Scientist: The target is a bacterial cupin: MNDVVSPAIIAASLTEYWSPKVVAELDDSYVKVAKVLGTLVWHHHEFEDELFYILKGSLTIEMEKRTVVLQQGDSFVVPKGVRHNPIAAEECHIMLIERKSTLHTGDKQTEKTRSLAEQLTPVK
The starting nanobody, numbered straight along its chain: EVQLAESGGGLVEPGGSLRLSCAASGRTSDIYLMGWGRQAPGKQRELVATISKKGTTAYVDSVKGRFTISRDNAKNTVYLQMNSLKPEDTAVYYCNARAKVSTYSAATSWGQGTQVTVSS

Predicted starting complex, target first:
């Protein structure tokens, strides 16, 4: 039995930046939320497309060939294999839809990397 | 068309301090984020610190507590105060500015860089 979830409320309750949390499943994908500020790291996902949706604020996604700016309510899919780096000038709340195997730092292991188990830990 | 001019680099002993400056000129009204990156020999350029128009700052973990970014909005200038410098901080430091180009696009400008060398 699924319950109604509010990605916006859950994202606002997060206390750690760049720490995605799963809020729903859809087929072989997770719906995740994160609170972000500053920059992550240039990375790519060899086998996974990644959908970004902005719940609050603005996110810039730098890619090698172009840089896109997303505002609240916008979405953008970073295709598999495309190197990118997400940047938030102010606190930004995002929703992500991506395959269950995806790590948000991708091909990089960093102090911001979170395991799948960590992403599945419930948010109070 | 944002131009960035860095200054303040130099040679300093471990434990010492330096203050970097970066003045932005040209089309500065669309700048929404400024910051500093650095590139050590043989390494990729990494972002170090950012500061927004509102003064919101963010730092990479390796410099938190030692480096402070600040800005003077009237002069379109950002500063990086670097304290407790370590040999691993040795790098060329680059100023950067991110400006909107259109509703959904932005461009990043980088300065020419200023060398910081930390050694005995």
């Amino acid at each position: 039995m699924n319950d109604v979830v509010s990605p916006a409320i859950i994202a606002a309750s997060l206390t750690e930046y760049w720490s995605p949390k799963v809020v729903a499943e859809l087929d072989d994908s997770y719906v995740k939320v994160a609170k972000v500020l500053g920059t992550l790291v240039w990375h790519h996902h060899e086998f996974e497309d990644e959908l970004f949706y902005i719940l609050k604020g603005s996110l810039t996604i730098e890619m090698e060939k172009r840089t896109v700016v997303l505002q609240q309510g916008d979405s953008f899919v970073v295709p598999k294999g495309v190197r990118h780096n997400p940047i938030a000038a102010e606190e930004c709340h995002i929703m992500l839809i991506e395959r269950k195997s995806t790590l948000h730092t991708g091909d990089k292991q960093t102090e911001k990397t979170r395991s799948l188990a960590e992403q599945l830990t419930p948010v109070k | 068309e944002v131009q960035l001019a860095e200054s303040g680099g130099g040679l300093v002993e471990p434990g010492g301090s330096l203050r970097l400056s970066c003045a932005a000129s040209g089309r500065t009204s669309d700048i929404y984020l400024m910051g500093w990156g650095r590139q050590a020999p043989g390494k990729q350029r990494e972002l170090v610190a950012t500061i927004s128009k509102k003064g919101t700052t963010a730092y990479v973990d390796s410099v938190k507590g030692r480096f402070t970014i600040s800005r003077d909005n009237a002069k379109n200038t950002v500063y990086l105060q670097m304290n407790s410098l370590k040999p691993e901080d040795t790098a060329v430091y680059y100023c950067n500015a991110r400006a909107k180009v259109s509703t959904y696009s932005a461009a990043t400008s980088w300065g020419q860089g200023t060398q910081v060398t930390v050694s005995s």
Every structure and every binding effect we discuss is a computed prediction, not a measurement. Take the starting design as the first parent. What happens with S to V at position 52, T to V at 57 and A to G at 58, all in CDR2, plus R to Y at 98 in CDR3?

Colleague: That four-replacement mutant is predicted to strongly destabilize the complex, so the parent stays. In the parent, S52 packs against target A89 and hydrogen-bonds to target E90, A58 packs against L37, and R98 forms a salt bridge with E62 while resting on I87. T57 makes only slight contact with L37. The model finds no reliable placement for the mutant, so its contacts can't be read. V cannot replace the hydrogen bond of S52, which may contribute, but the four replacements aren't separated.

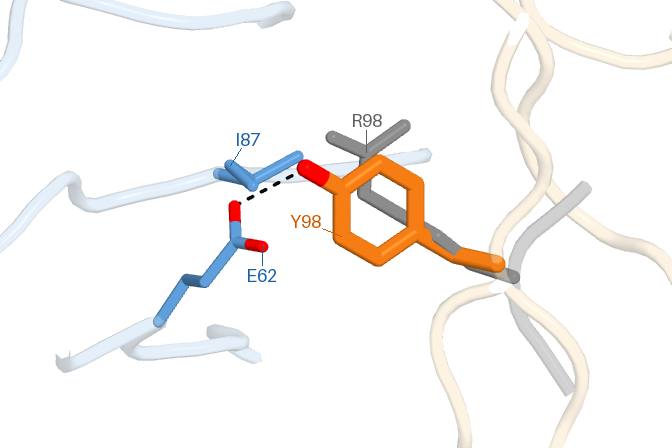
R to Y at position 98, near target residues E62 and I87, with the old side chain gray, the new one orange and the target blue. Only one of the repeated predictions is pictured each time, with dashes for its possible hydrogen bonds; a bond that most other predictions lack is treated as absent in the text.

Scientist: Next, a single replacement in CDR2: K to R at position 54?

Colleague: A large loss: this mutant is predicted to strongly destabilize the complex, and the parent is kept. K54 lies against target E90, but with R there the model no longer settles on a binding position. Both side chains are positively charged, so charge doesn't account for the result, and the contacts offer no other clear reason.

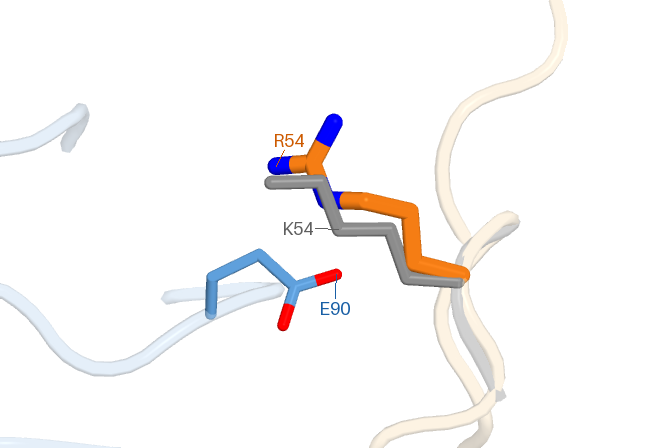
K to R at position 54, laid onto the parent's pose, near target residue E90.

Scientist: And in CDR3, K to Y at position 100?

Colleague: On this parent, it is predicted to destabilize the complex strongly, so it isn't carried forward. K100 has only a light touch on target Q71, so little is given up directly. The mutant's position is too uncertain to show what Y100 would do, and the cause stays open.

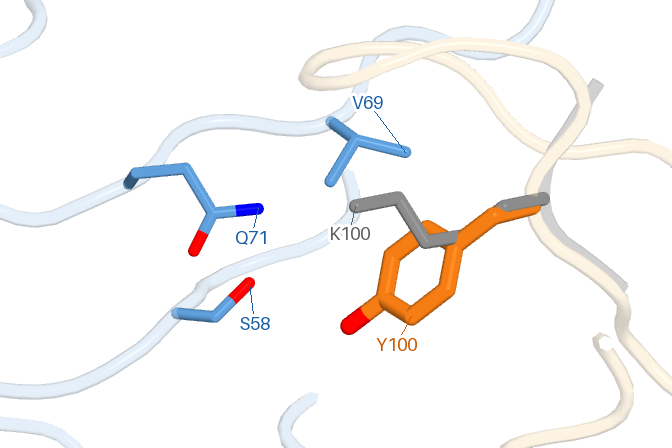
K to Y at position 100, laid onto the parent's pose, near target residues S58, V69 and Q71.

Scientist: Staying in CDR3, what about T to R at position 103?

Colleague: Here the complex is predicted to be strongly stabilized, and the mutant becomes the new parent. T103 merely grazes target V69 and Q71. R103 packs against Q71 and forms a salt bridge with D74, although Y32 gives up its packing on A89. The likely reason is charge: a positive side chain now meets a negative target residue.

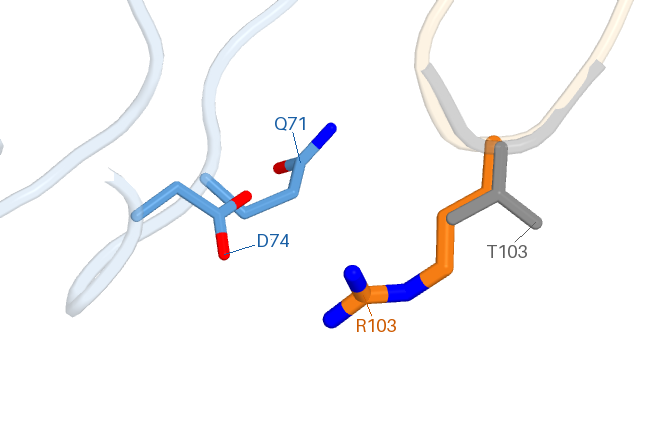
T to R at position 103, near target residues Q71 and D74.

Scientist: With R103 in place, what does Y to R at the neighboring position 104 do?

Colleague: It is predicted to destabilize the complex, so Y104 stays in the parent. The backbone of residue 104 keeps its hydrogen bond with the backbone of target V69 either way. Y104 also packs on D74, while R104 forms a salt bridge with it. But R103 loses its own salt bridge to D74, so the swap probably gains little in charge pairing. Y32 does regain its packing on A89.

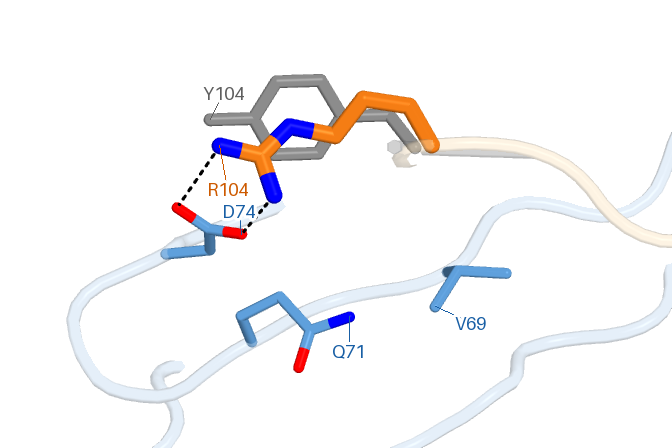
Y to R at position 104, near target residues V69, Q71 and D74.

Scientist: Back in CDR2, how about T to S at position 56?

Colleague: That mutant is also predicted to destabilize the complex, and the parent doesn't change. T56 packs against target L37 and E90 and hydrogen-bonds to E90. S56 keeps the hydrogen bond but loses the packing, plausibly because it lacks T's methyl group. The salt bridge from R103 to D74 disappears too.

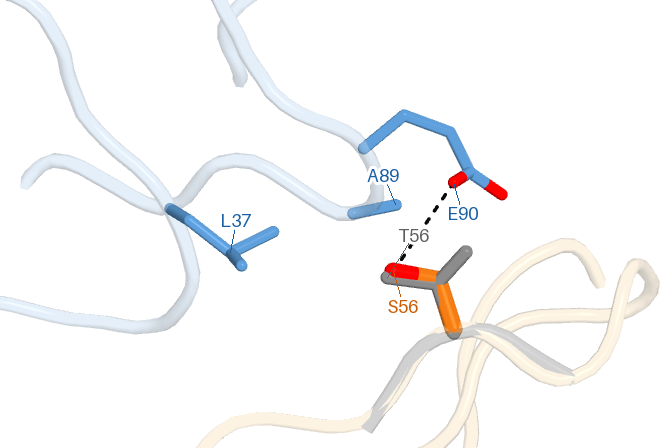
T to S at position 56, near target residues L37, A89 and E90.

Scientist: Now four CDR3 replacements together: K to Y at 100, Y to R at 104, S to E at 105 and T to S at 108?

Colleague: Together they are predicted to stabilize the complex, and all four enter the parent. Y100 packs on target V69, which K100 only brushed. R104 takes over the salt bridge to D74 from R103 and keeps the backbone hydrogen bond with V69. E105 forms a salt bridge with R66, where S105 had only light contacts. Position 108 loses its hydrogen bond to E62. Elsewhere, A106 gains packing on T67, and Y32 trades its hydrogen bond to T60 for packing on it. The new pairing of E105 with R66 may help, but no single replacement can take the credit.

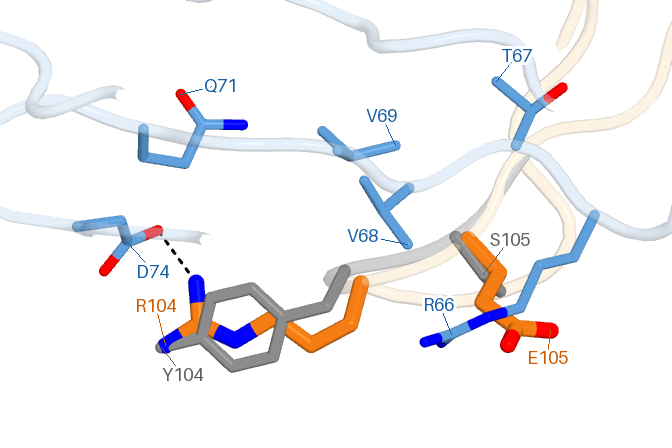
Y to R at position 104 and S to E at 105, near target residues R66, T67, V68, V69, Q71 and D74.

Scientist: On this new parent, what about Y to R at position 32 in CDR1?

Colleague: The prediction is a strongly destabilized complex, so Y32 remains. Y32 packs against target T60, whereas R32 makes only slight contact with S58 and A89. R103 gains packing on Q71, but A106 loses its packing on T67. Losing a broad aromatic ring at this spot is a plausible cause.

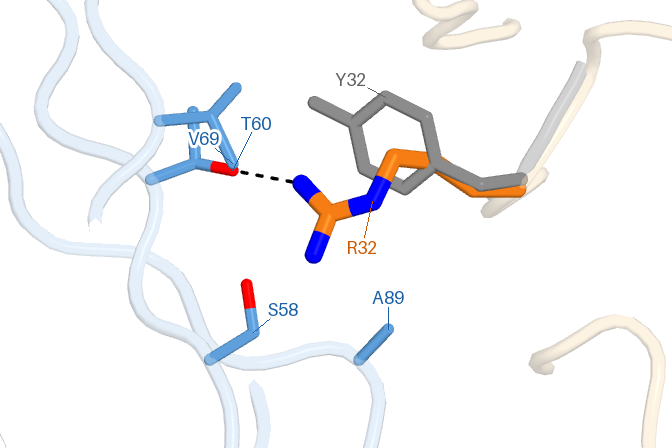
Y to R at position 32, near target residues S58, T60, V69 and A89.

Scientist: Another group: L to Q at 33 in CDR1, S to I at 52 and K to N at 54 in CDR2, and R to W at 103 in CDR3?

Colleague: As a set, they are predicted to strongly destabilize the complex, and none is kept. In the parent, L33 and S52 pack on target A89, S52 also hydrogen-bonds to E90, and K54 lies against E90. R103 now has only a faint contact with V69. The model can't place this mutant dependably. Q is more polar than L and suits packing on A89 less well, which may be part of the problem, but the effects can't be divided.

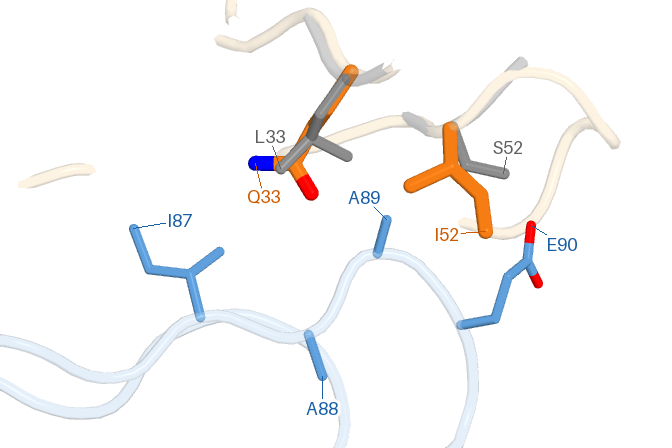
L to Q at position 33 and S to I at 52, laid onto the parent's pose, near target residues I87, A88, A89 and E90.

Scientist: Then L to Y at position 33, on its own?

Colleague: This one too is predicted to destabilize the complex strongly, leaving the parent as it was. L33 packs on target A89, and Y33 packs on both A89 and I87, so the local contact actually grows. The losses are elsewhere: A58 comes off L37 and A106 comes off T67. Perhaps the larger side chain disturbs the surrounding fit.

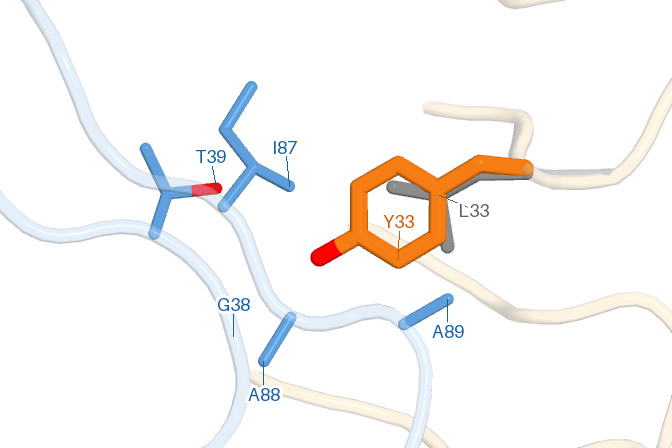
L to Y at position 33, near target residues G38, T39, I87, A88 and A89.

Scientist: What if R104 goes back to Y?

Colleague: Stability is predicted to stay about the same, so R104 is retained. Y104 keeps the backbone hydrogen bond with V69 but has no salt bridge to D74. R103 picks that salt bridge up and packs on Q71 as well. It seems that either R can supply the positive charge D74 attracts.

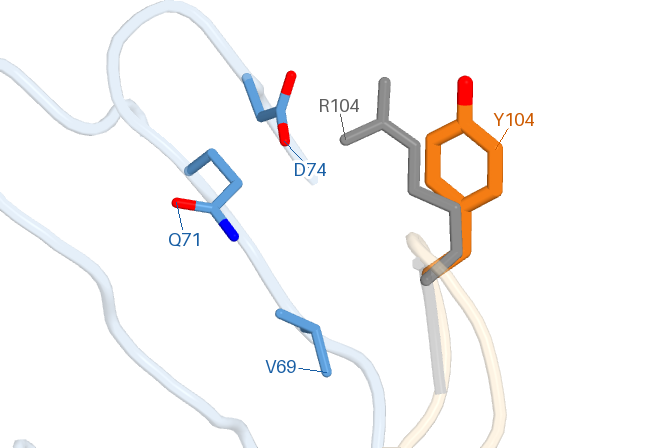
R to Y at position 104, near target residues V69, Q71 and D74.

Scientist: And returning R103 to T, with R104 still present?

Colleague: Again there is little predicted change in stability, and the parent keeps R103. Both R103 and T103 only skim target V69. With R104 already paired to D74, the charge at 103 is probably spare.

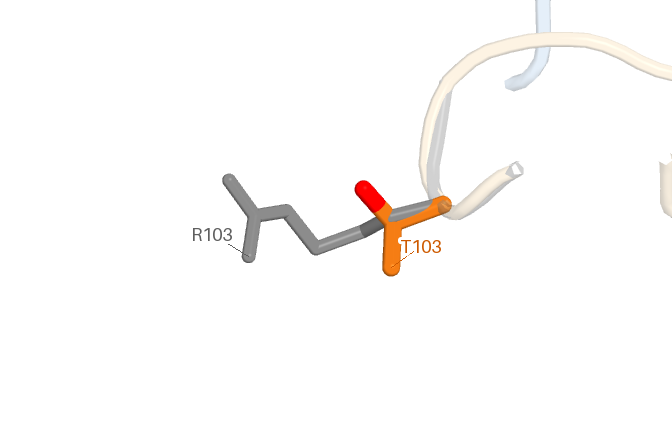
R to T at position 103, with no target residue close enough to be drawn.

Scientist: How does a mixed set do: S to N at 52 in CDR2, with R to Y at 104, E to H at 105 and S to Y at 108 in CDR3?

Colleague: The complex is predicted to be strongly destabilized, so the set is dropped. At stake are S52's contacts with target A89 and E90, R104's salt bridge with D74 and E105's with R66, while S108 only lightly meets E62. No trustworthy position emerges for the mutant. R104 to Y alone changes little, so it is unlikely to explain the loss by itself. H lacks E's negative charge for R66, a possible factor among the other three.

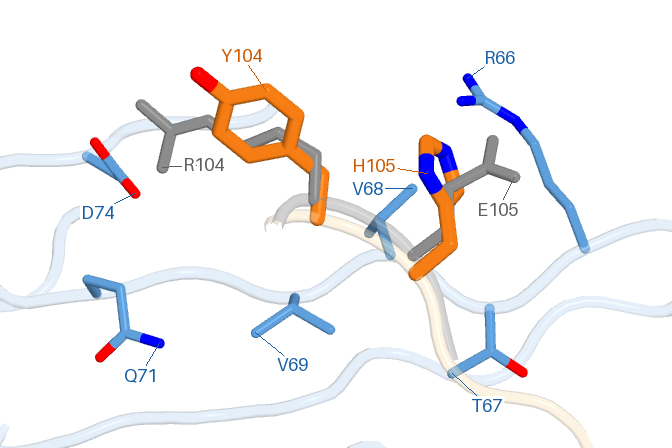
R to Y at position 104 and E to H at 105, laid onto the parent's pose, near target residues R66, T67, V68, V69, Q71 and D74.

Scientist: And L to D at 33, S to G at 52, R to H at 98 and Y to F at 100, spread over all three CDRs?

Colleague: That combination is predicted to destabilize the complex strongly, and the parent stands. It alters L33's packing on target A89, S52's contacts with A89 and E90, R98's salt bridge with E62 and packing on I87, and Y100's packing on V69. The mutant has no pose worth interpreting. A charged D is a poor match for L33's nonpolar contact, though the blame can't be assigned to one replacement.

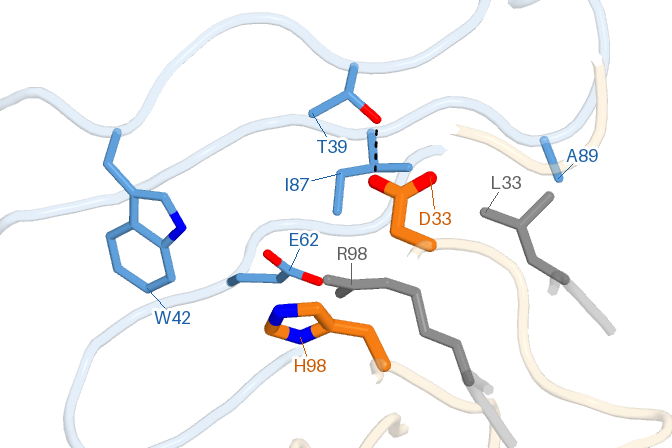
L to D at position 33 and R to H at 98, near target residues T39, W42, E62, I87 and A89.

Scientist: Position 52 keeps coming up in groups. What does S to D do there alone?

Colleague: Alone, it is predicted to strongly destabilize the complex, so S52 stays. S52 packs on target A89 and hydrogen-bonds to E90, but the D52 mutant gives no dependable placement. Putting a second negative charge beside E90 probably causes repulsion.

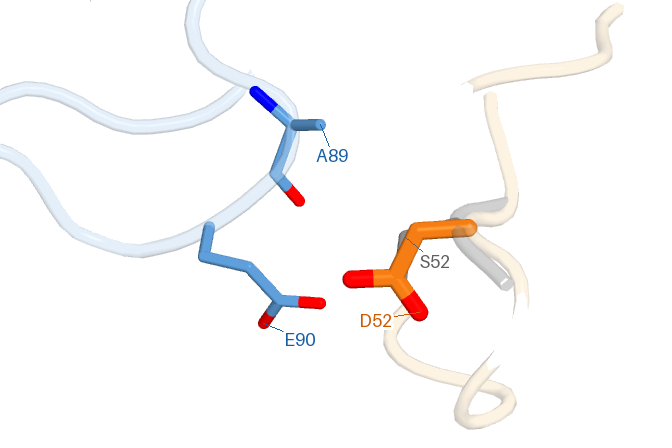
S to D at position 52, laid onto the parent's pose, near target residues A89 and E90.

Scientist: Next door in CDR2, T to S at position 57?

Colleague: Hardly any effect on stability is predicted, and the parent keeps T57. Either side chain makes only marginal contact with target L37, so the small trim probably has little to disturb.

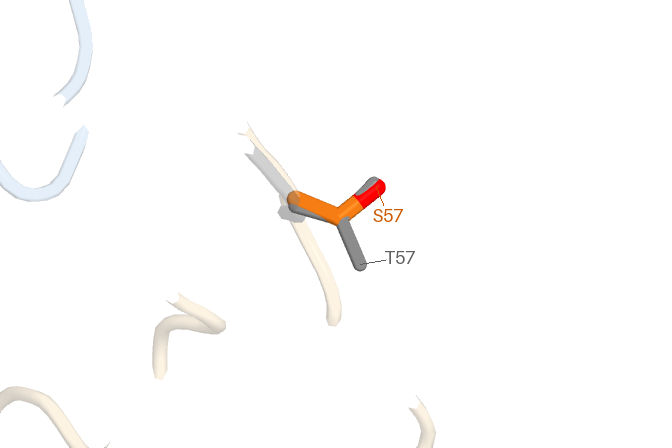
T to S at position 57, with no target residue close enough to be drawn.

Scientist: Now R to Y at position 98 by itself, on the current parent?

Colleague: By itself, it is predicted to stabilize the complex, and Y98 joins the parent. R98 has a salt bridge with target E62 and packs on I87. Y98 gives up the salt bridge but hydrogen-bonds to E62 and packs on both residues. Y32 regains a hydrogen bond to T60 and S108 one to E62, while Y32's packing on T60 and A106's on T67 are lost. An aromatic ring with a polar hydroxyl appears to suit this mixed surface.

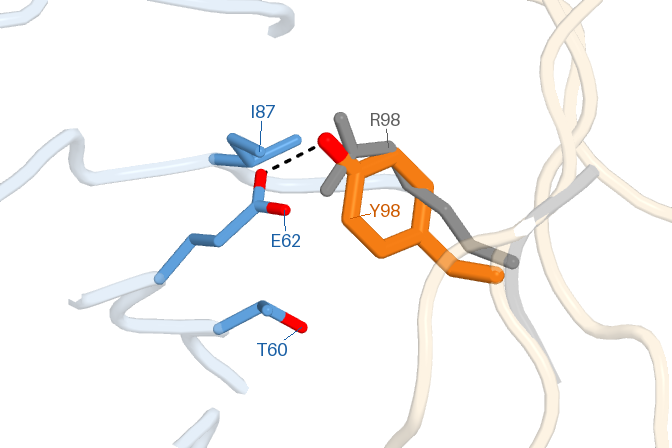
R to Y at position 98, near target residues T60, E62 and I87.

Scientist: With Y98 there, can S108 become G?

Colleague: It can with almost no predicted effect on stability, but the parent keeps S108. S108 hydrogen-bonds to target E62, and G108 has no lasting contact with the target. Y98 also hydrogen-bonds to E62, which may be why the loss matters little.

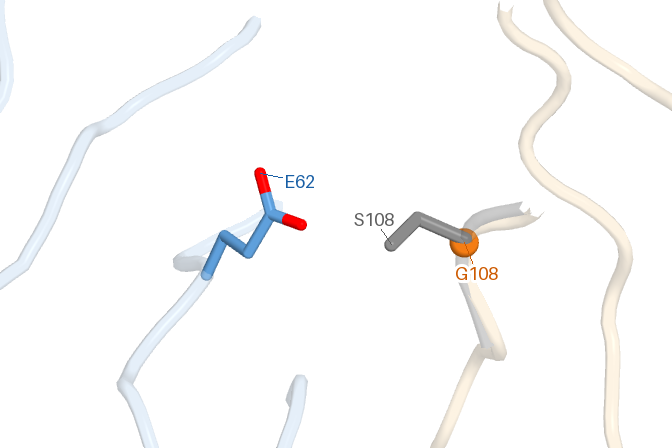
S to G at position 108, near target residue E62.

Scientist: So which design ends up best?

Colleague: The parent with Y98, Y100, R103, R104, E105 and S108. Compared with the starting design, it is predicted to stabilize the complex strongly: EVQLAESGGGLVEPGGSLRLSCAASGRTSDIYLMGWGRQAPGKQRELVATISKKGTTAYVDSVKGRFTISRDNAKNTVYLQMNSLKPEDTAVYYCNAYAYVSRREAASSWGQGTQVTVSS

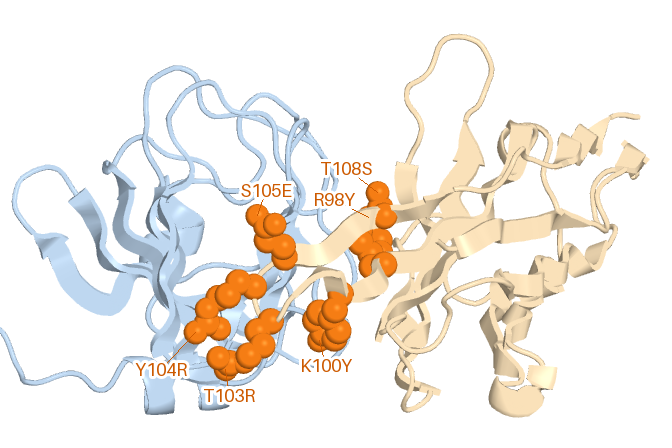
The whole final complex, with the target pale blue, the nanobody pale orange and the side chains that differ from the start shown as orange spheres.

Scientist: What does this target want from a binder?

Colleague: The predictions favor a compact, closely fitted patch from CDR1 and CDR2. Keep an aromatic Y at 32 by target T60 and a nonpolar L at 33 against A89; R at 32 and the larger Y at 33 both do badly alone. At 52, small, polar S serves A89 and E90. D fails there alone, and V, I, N and G appear only in failing groups. Keep K at 54 beside E90, and T at 56, whose packing on L37 and E90 S doesn't reproduce. Position 57 tolerates S.

CDR3 calls for charge matching. One R at 103 or 104 seems enough for D74, and a second adds little. E at 105 suits R66, and Y at 100 can pack on V69, but both gains arrive in a group, and Y100 fails alone on the starting design. At 98, Y is favored for E62 and I87. Position 108 is forgiving, at least of G.

Avoid negative charge next to E90, extra bulk at 33, and the assumption that a replacement acts the same in every parent.